A binder at this site has to cover exposed aromatic and methionine side chains while accommodating the charged groups, mostly acidic, scattered among them. The surface is built from loops and strands of an Immunity protein 43 domain-containing protein from Burkholderiaceae.

Target sequence: MNARFYVVKYRAGDAGCPPYLSGELNRDEWEWPMYVADPFGVDVKHEYVFTLSDPSISIDFDFYGAQTNYVSREFLTVCEKTGVRYRAIPINIVANKRSAGKKIYSIFFPADHESLLDRQKSDYSEDRDLETKEVSENKLFPGIPMYSWIKKFIPCDDCSGNLFRCEETMELVCSQAFKAEVERCALKGIDFLPIDENYSYDPWGEAP

The starting design is a 71-residue minibinder with three helices: GKTSKELLDENRARIFDVAEKVTNQVAEKGEDLTARQLVALIEARTRKAGFEEDVIEAFLEYQRYTIPELR

All structures and outcomes here are computer predictions, with no measurement behind them. Each variant is made from the best design so far, the incumbent, and ranked against it.

What happens with E31Y, which puts an aromatic ring in the loop after the binder's first helix?

Result: The variant ranks worse, and the starting design stays. The glutamate has no lasting contact with the target, and the tyrosine version cannot be placed reliably, so the contacts do not explain the loss.

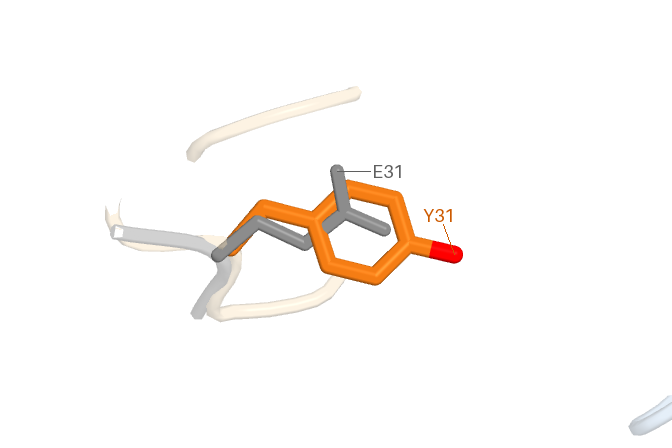
E31Y overlaid on the earlier pose, with the old side chain gray and the new one orange; target residues, blue in close-ups, are too distant to appear here. Dashes in these pictures mark polar contacts in a single prediction; the text goes by what most predictions agree on, which may be fewer bonds.

How does the binder respond to N24D, an amide turned into an acid in helix 1?

Result: Predicted affinity falls steeply, and the swap is dropped. Binder N24 rests against target M170, whereas the aspartate variant yields no trustworthy arrangement. Since the side chains are almost the same size, the likely cost is that of partly burying a negative charge against methionine.

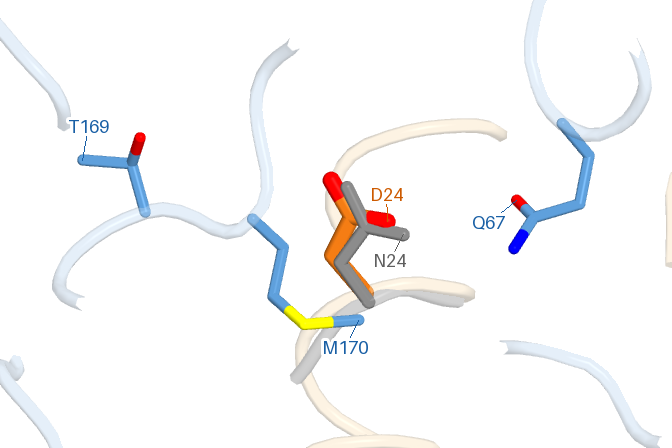
N24D overlaid on the earlier pose, with target Q67, T169 and M170.

What does Y62V do in the binder's third helix?

Result: Computed binding goes down, so tyrosine stays. Its ring lies against target Y20, and with valine the model cannot settle on a bound position. A short, branched side chain probably cannot supply the same contact surface.

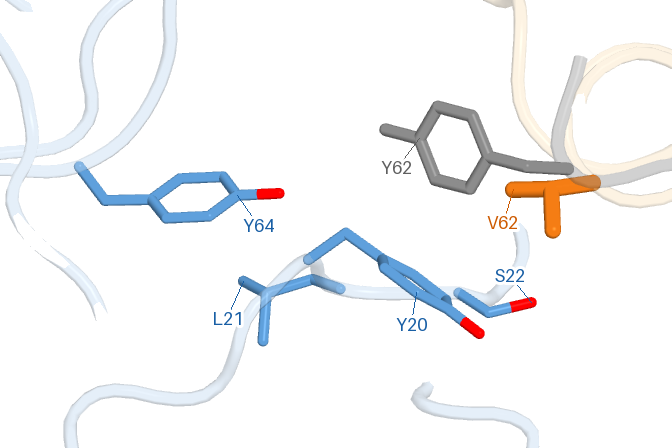
Y62V with target Y20, L21, S22 and Y64.

And E28M, which trades an acid for a flexible nonpolar chain in helix 1?

Result: This variant ranks far better and becomes the incumbent. Like the glutamate, methionine touches target N138, M146 and M170 and keeps a backbone-to-backbone hydrogen bond with K139. It also reaches target T169, while binder A27 gains contact with M170. The benefit could come from the closer fit, or from removing a negative charge beside the target's methionines and acidic E167.

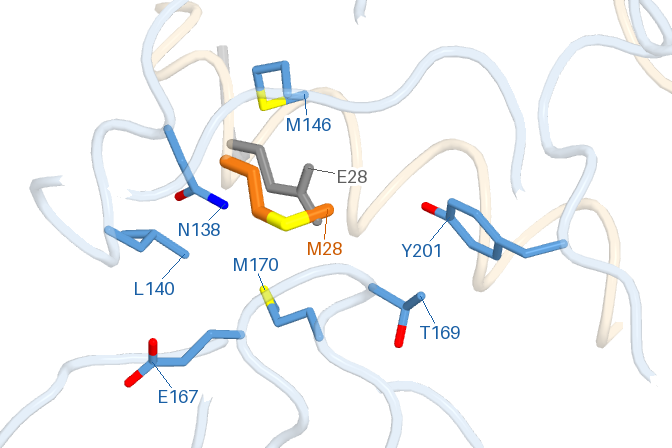
E28M among target N138, M146, E167, T169 and M170.

How does M28Q, polar but uncharged, fare at the same position?

Result: Predicted affinity is about the same, and M28 is retained. Glutamine preserves the contacts with target N138, K139, M146 and M170 and adds a hydrogen bond to the E167 backbone. The T169 contact disappears, as does that between binder A27 and target M170. This suggests that losing the charge matters more than gaining methionine.

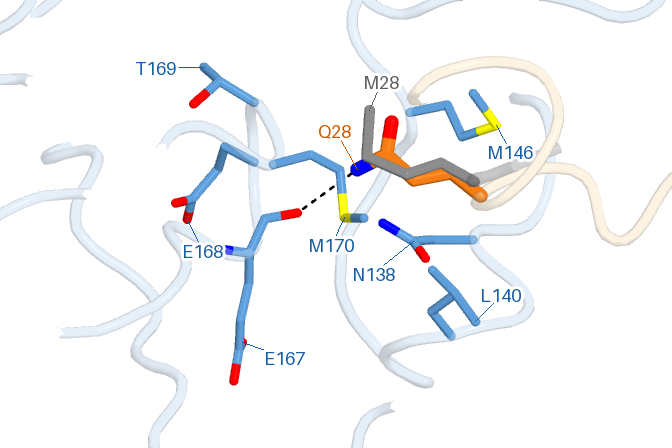
M28Q with target N138, M146, E167 and M170.

What comes of enlarging the helix 3 ring with Y62W?

Result: The swap is predicted to be tolerated, leaving the incumbent in place. In the incumbent, binder Y62 meets target Y20 and S22 and hydrogen-bonds to the L21 backbone. Tryptophan does all this and also bonds to S22, with no evident reward.

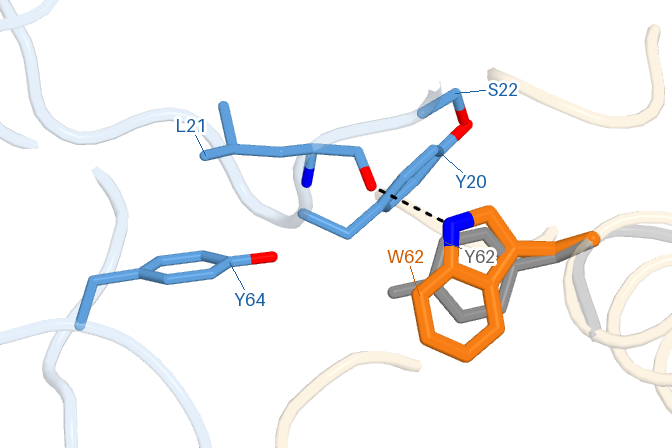
Y62W beside target Y20, L21 and S22.

Does K29R, one base for another late in helix 1, change anything?

Result: The ranking hardly moves, and lysine stays. Both side chains lean on target M146, but arginine lacks the lysine's salt bridge to target D127. That bridge appears to contribute little.

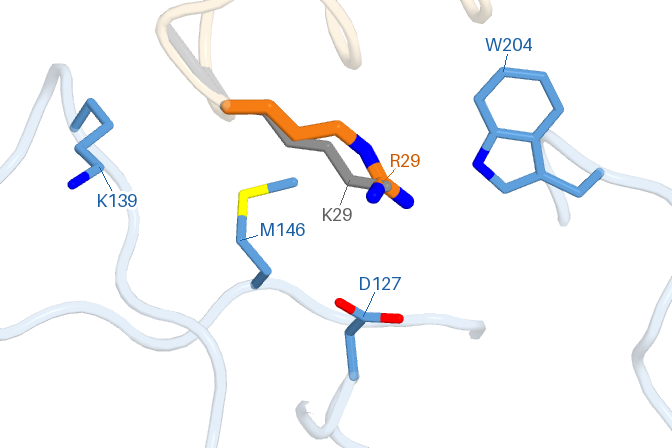
K29R with target D127, K139, M146 and W204.

What about P68Y, in the loop at the binder's C-terminal end?

Result: Computed binding holds level, so proline remains. Tyrosine keeps the proline's contacts with target L25 and W30, gives up D28 and E29, and reaches F50. Elsewhere, binder V26 meets target M34 and binder K21 loses its salt bridge to target E171, among other shifts. The gains and losses may offset each other.

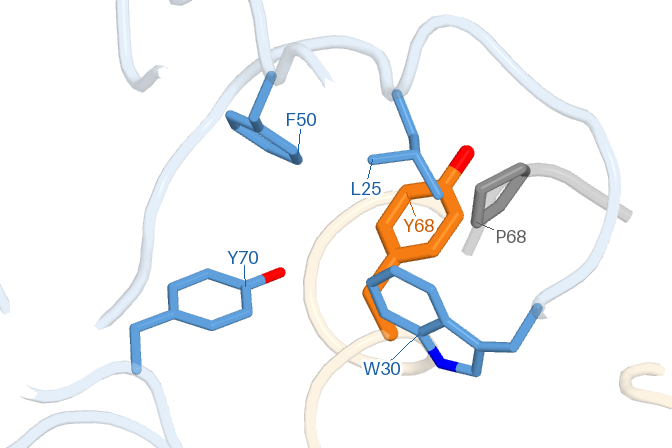
P68Y with target L25, W30, F50 and Y70, the old binder overlaid on the new pose.

How does K21R play out in helix 1?

Result: It ranks about even with the incumbent and is not kept. Arginine retains the salt bridge to target E171 and the contacts with Y201 and P203. It also avoids the lysine's close approach to positive target K9, and hydrogen-bonds to Y199 and the S200 backbone. Losses elsewhere, including binder F16 against target Y20, may cancel any benefit.

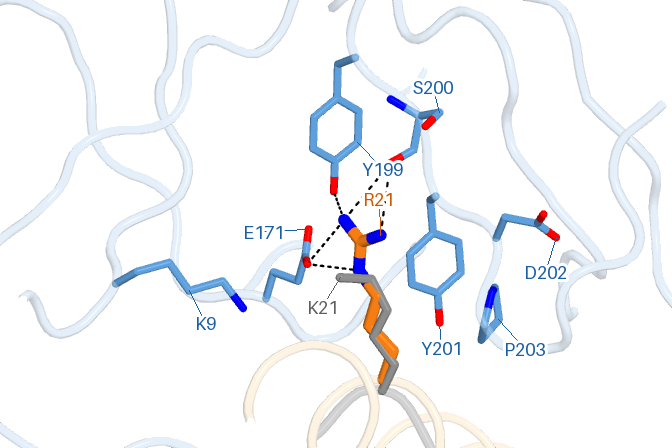
K21R among target K9, E171, Y199, S200, Y201 and P203.

What if Y62F removes the hydroxyl from the helix 3 tyrosine?

Result: By the model, the variant is about as likely to bind, and Y62 stays. Phenylalanine still touches target Y20 but loses the S22 contact and the bond to the L21 backbone. With tyrosine, tryptophan and phenylalanine comparable, and valine worse in the starting design, the aromatic ring seems to be what counts.

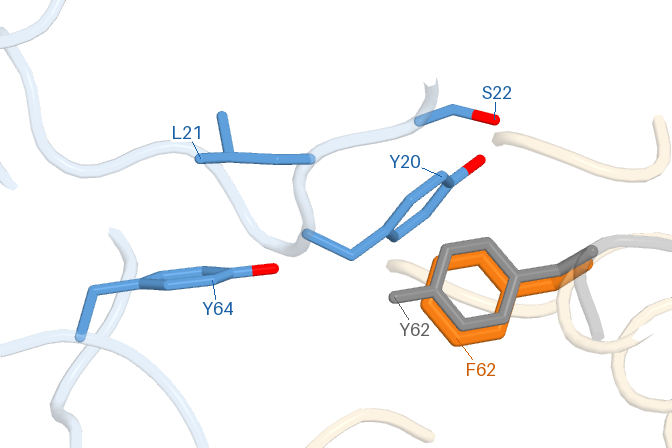
Y62F near target Y20, L21 and S22.

What follows from D9E, which lengthens an acid early in helix 1?

Result: Predicted affinity rises, giving a new incumbent with D9E/E28M. Either acid sits against target P19, and the differences lie elsewhere. Binder K5, Q25 and M28 gain contacts with target Y20, Y201 and E168 respectively, and binder K21 no longer crowds target K9, though binder R12 and F16 lose contacts. A small adjustment of the helix may be responsible, but no single contact explains the gain.

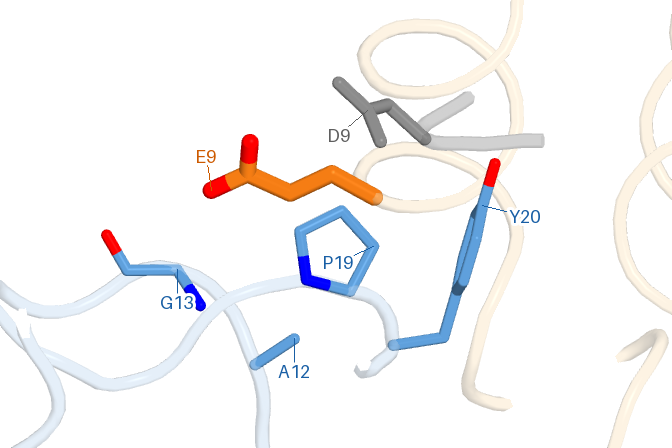
D9E with target A12, G13, P19 and Y20.

How does R45K, which keeps a positive charge in helix 2, compare?

Result: The swap is predicted to be damaging and is discarded. Binder R45 hydrogen-bonds to the backbone of target D202 and P203 and lies along P203 and W204. Lysine keeps only the W204 contact, and the bridge from binder K21 to target E171 also goes. Arginine's broad, flat guanidinium group probably holds this loop in a way that a lone amine cannot.

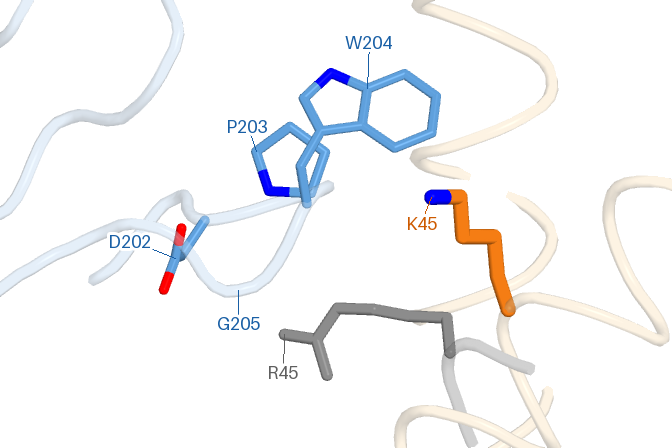
R45K beside target D202, P203, W204 and G205.

What is the effect of T66I, a more hydrophobic residue in helix 3?

Result: Computed binding is essentially unchanged, and threonine is kept. It only grazes target Y20 and L21, and isoleucine finds no consistent partner, so the extra nonpolar surface apparently goes unused.

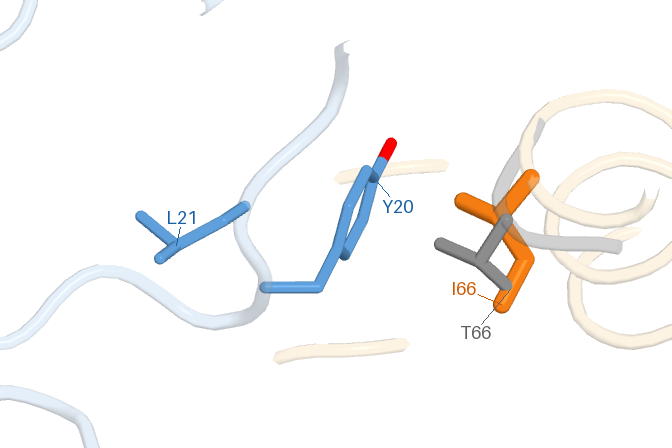
T66I with target Y20 and L21.

What happens when M28G removes that helix 1 side chain altogether?

Result: The variant ranks about the same, and methionine carries on. Glycine gives up the contacts with target N138, L140, M146, E168, T169 and M170, keeping just the backbone hydrogen bond to K139. Methionine, glutamine and glycine differ greatly in size but are all neutral, which strengthens the inference that E28M helps mainly by removing an acid.

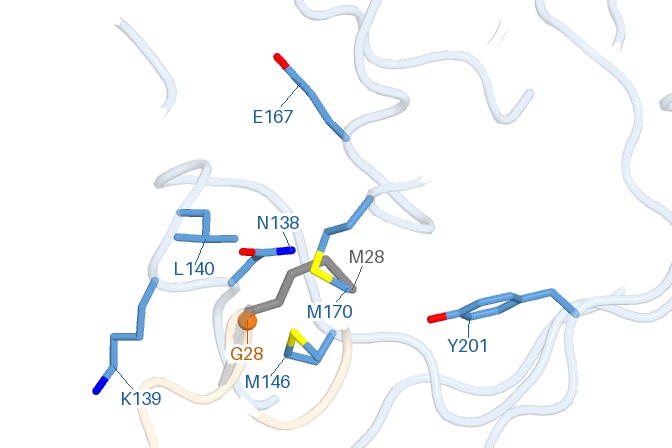
M28G with target N138, K139, L140, M146 and M170.

And R12A, which trims a long, charged side chain in helix 1 to a methyl group?

Result: The model rates this variant more likely to bind, and the incumbent becomes D9E/R12A/E28M. Arginine touches target Y10 and hydrogen-bonds to the P19 backbone, while alanine simply nestles against P19. Binder E9 and F16 now meet target Y20, and binder K5 leaves Y20 for a salt bridge with target D54. The smaller residue may let this end of the helix seat better, outweighing contacts lost by binder N24 and Q25.

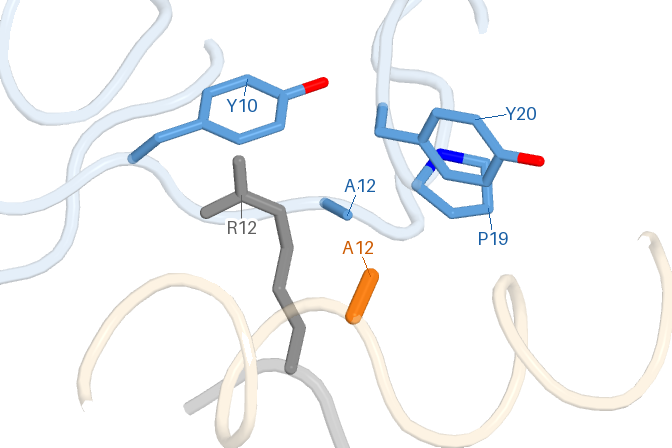
Binder swap R12A with target Y10, A12, P19 and Y20.

Does L41M in helix 2 make a difference?

Result: Predicted affinity stays about where it is, and leucine remains. Both residues offer target W204 a nonpolar surface of similar size, which plausibly makes them interchangeable.

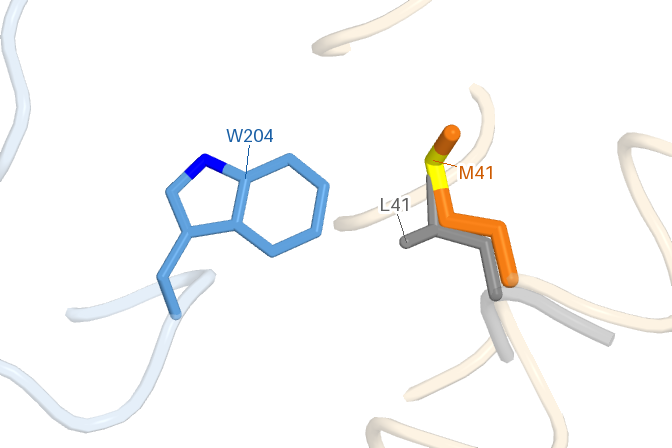
L41M next to target W204.

How does L8K, a new charge early in helix 1, turn out?

Result: Computed binding drops, and the swap is set aside. Binder L8 lies against target Y20, but lysine makes no stable contact. Nearby, binder E9 parts from target Y20, binder A12 from target P19, and binder K5 from target D54. Some contacts form elsewhere, yet losing the nonpolar side chain seems to loosen this end of the helix.

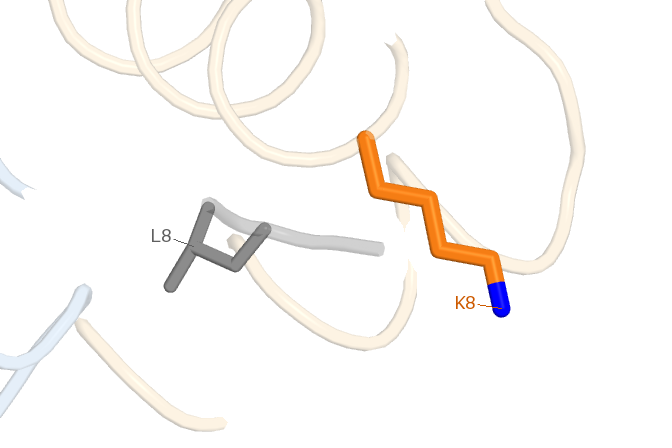
L8K with the old binder overlaid on the new pose and no target residue near enough to draw.

What does K29R do in helix 1 now that D9E/R12A are present?

Result: Again it is predicted to be tolerated, and the incumbent stands. Both residues touch target M146, but this time it is arginine that bridges to target D127. The ranking is similar whichever residue makes the bridge, so it probably carries little weight.

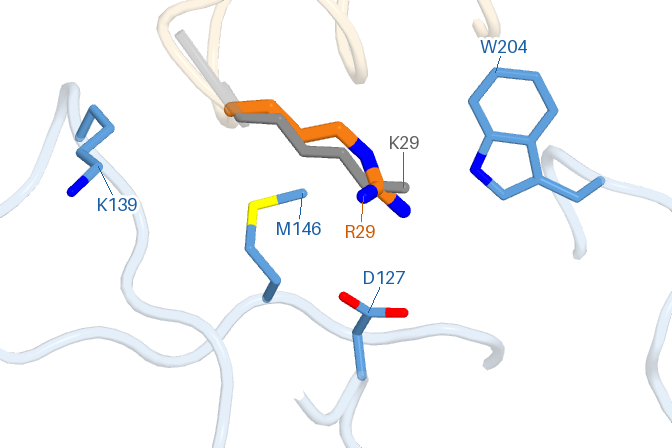
K29R alongside target D127, K139, M146 and W204.

The best design overall carries D9E/R12A/E28M. It ranks far better than the start, and its interface is predicted with confidence.

Final sequence: GKTSKELLEENAARIFDVAEKVTNQVAMKGEDLTARQLVALIEARTRKAGFEEDVIEAFLEYQRYTIPELR

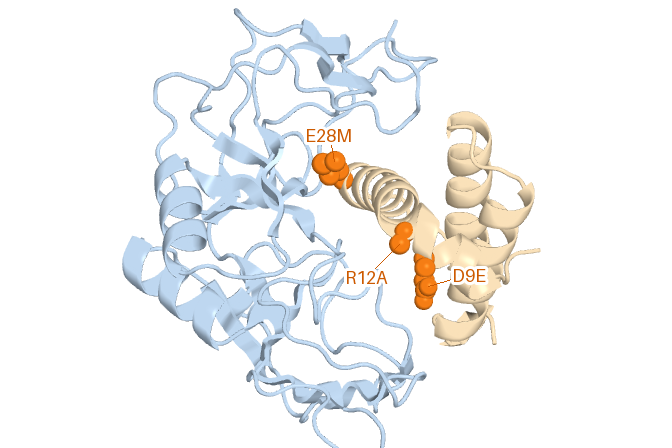
The whole final complex, with the target pale blue, the binder pale orange and the side chains of D9E/R12A/E28M as orange spheres.

What, then, does this target want from a binder?

The predictions favor a long first helix that spans the site, supported by the other helices at target Y20 and W204. Around target P19 and Y20, they prefer a nonpolar leucine at binder position 8, glutamate over aspartate at 9, a small alanine over arginine at 12, and an aromatic ring at 62. At the target loop from D202 to W204, they favor arginine at binder position 45, apparently for its backbone hydrogen bonds, and accept leucine or methionine at 41.

Near target M170, the model prefers neutral residues: asparagine at binder position 24, and methionine, glutamine or even glycine at 28. Binder D17 and E20 form salt bridges with target K9, and binder Q25 hydrogen-bonds to target Y147, Y201 and W204, though no variant tests their importance. The swaps tried at binder positions 21, 29, 66 and 68 leave predicted binding about level, even when they add a hydrogen bond or salt bridge.

Above all, the predictions argue against an acid at binder position 24 or 28. They also disfavor lysine at 8 or 45, valine in place of the ring at 62 and, for reasons that remain unclear, tyrosine at 31.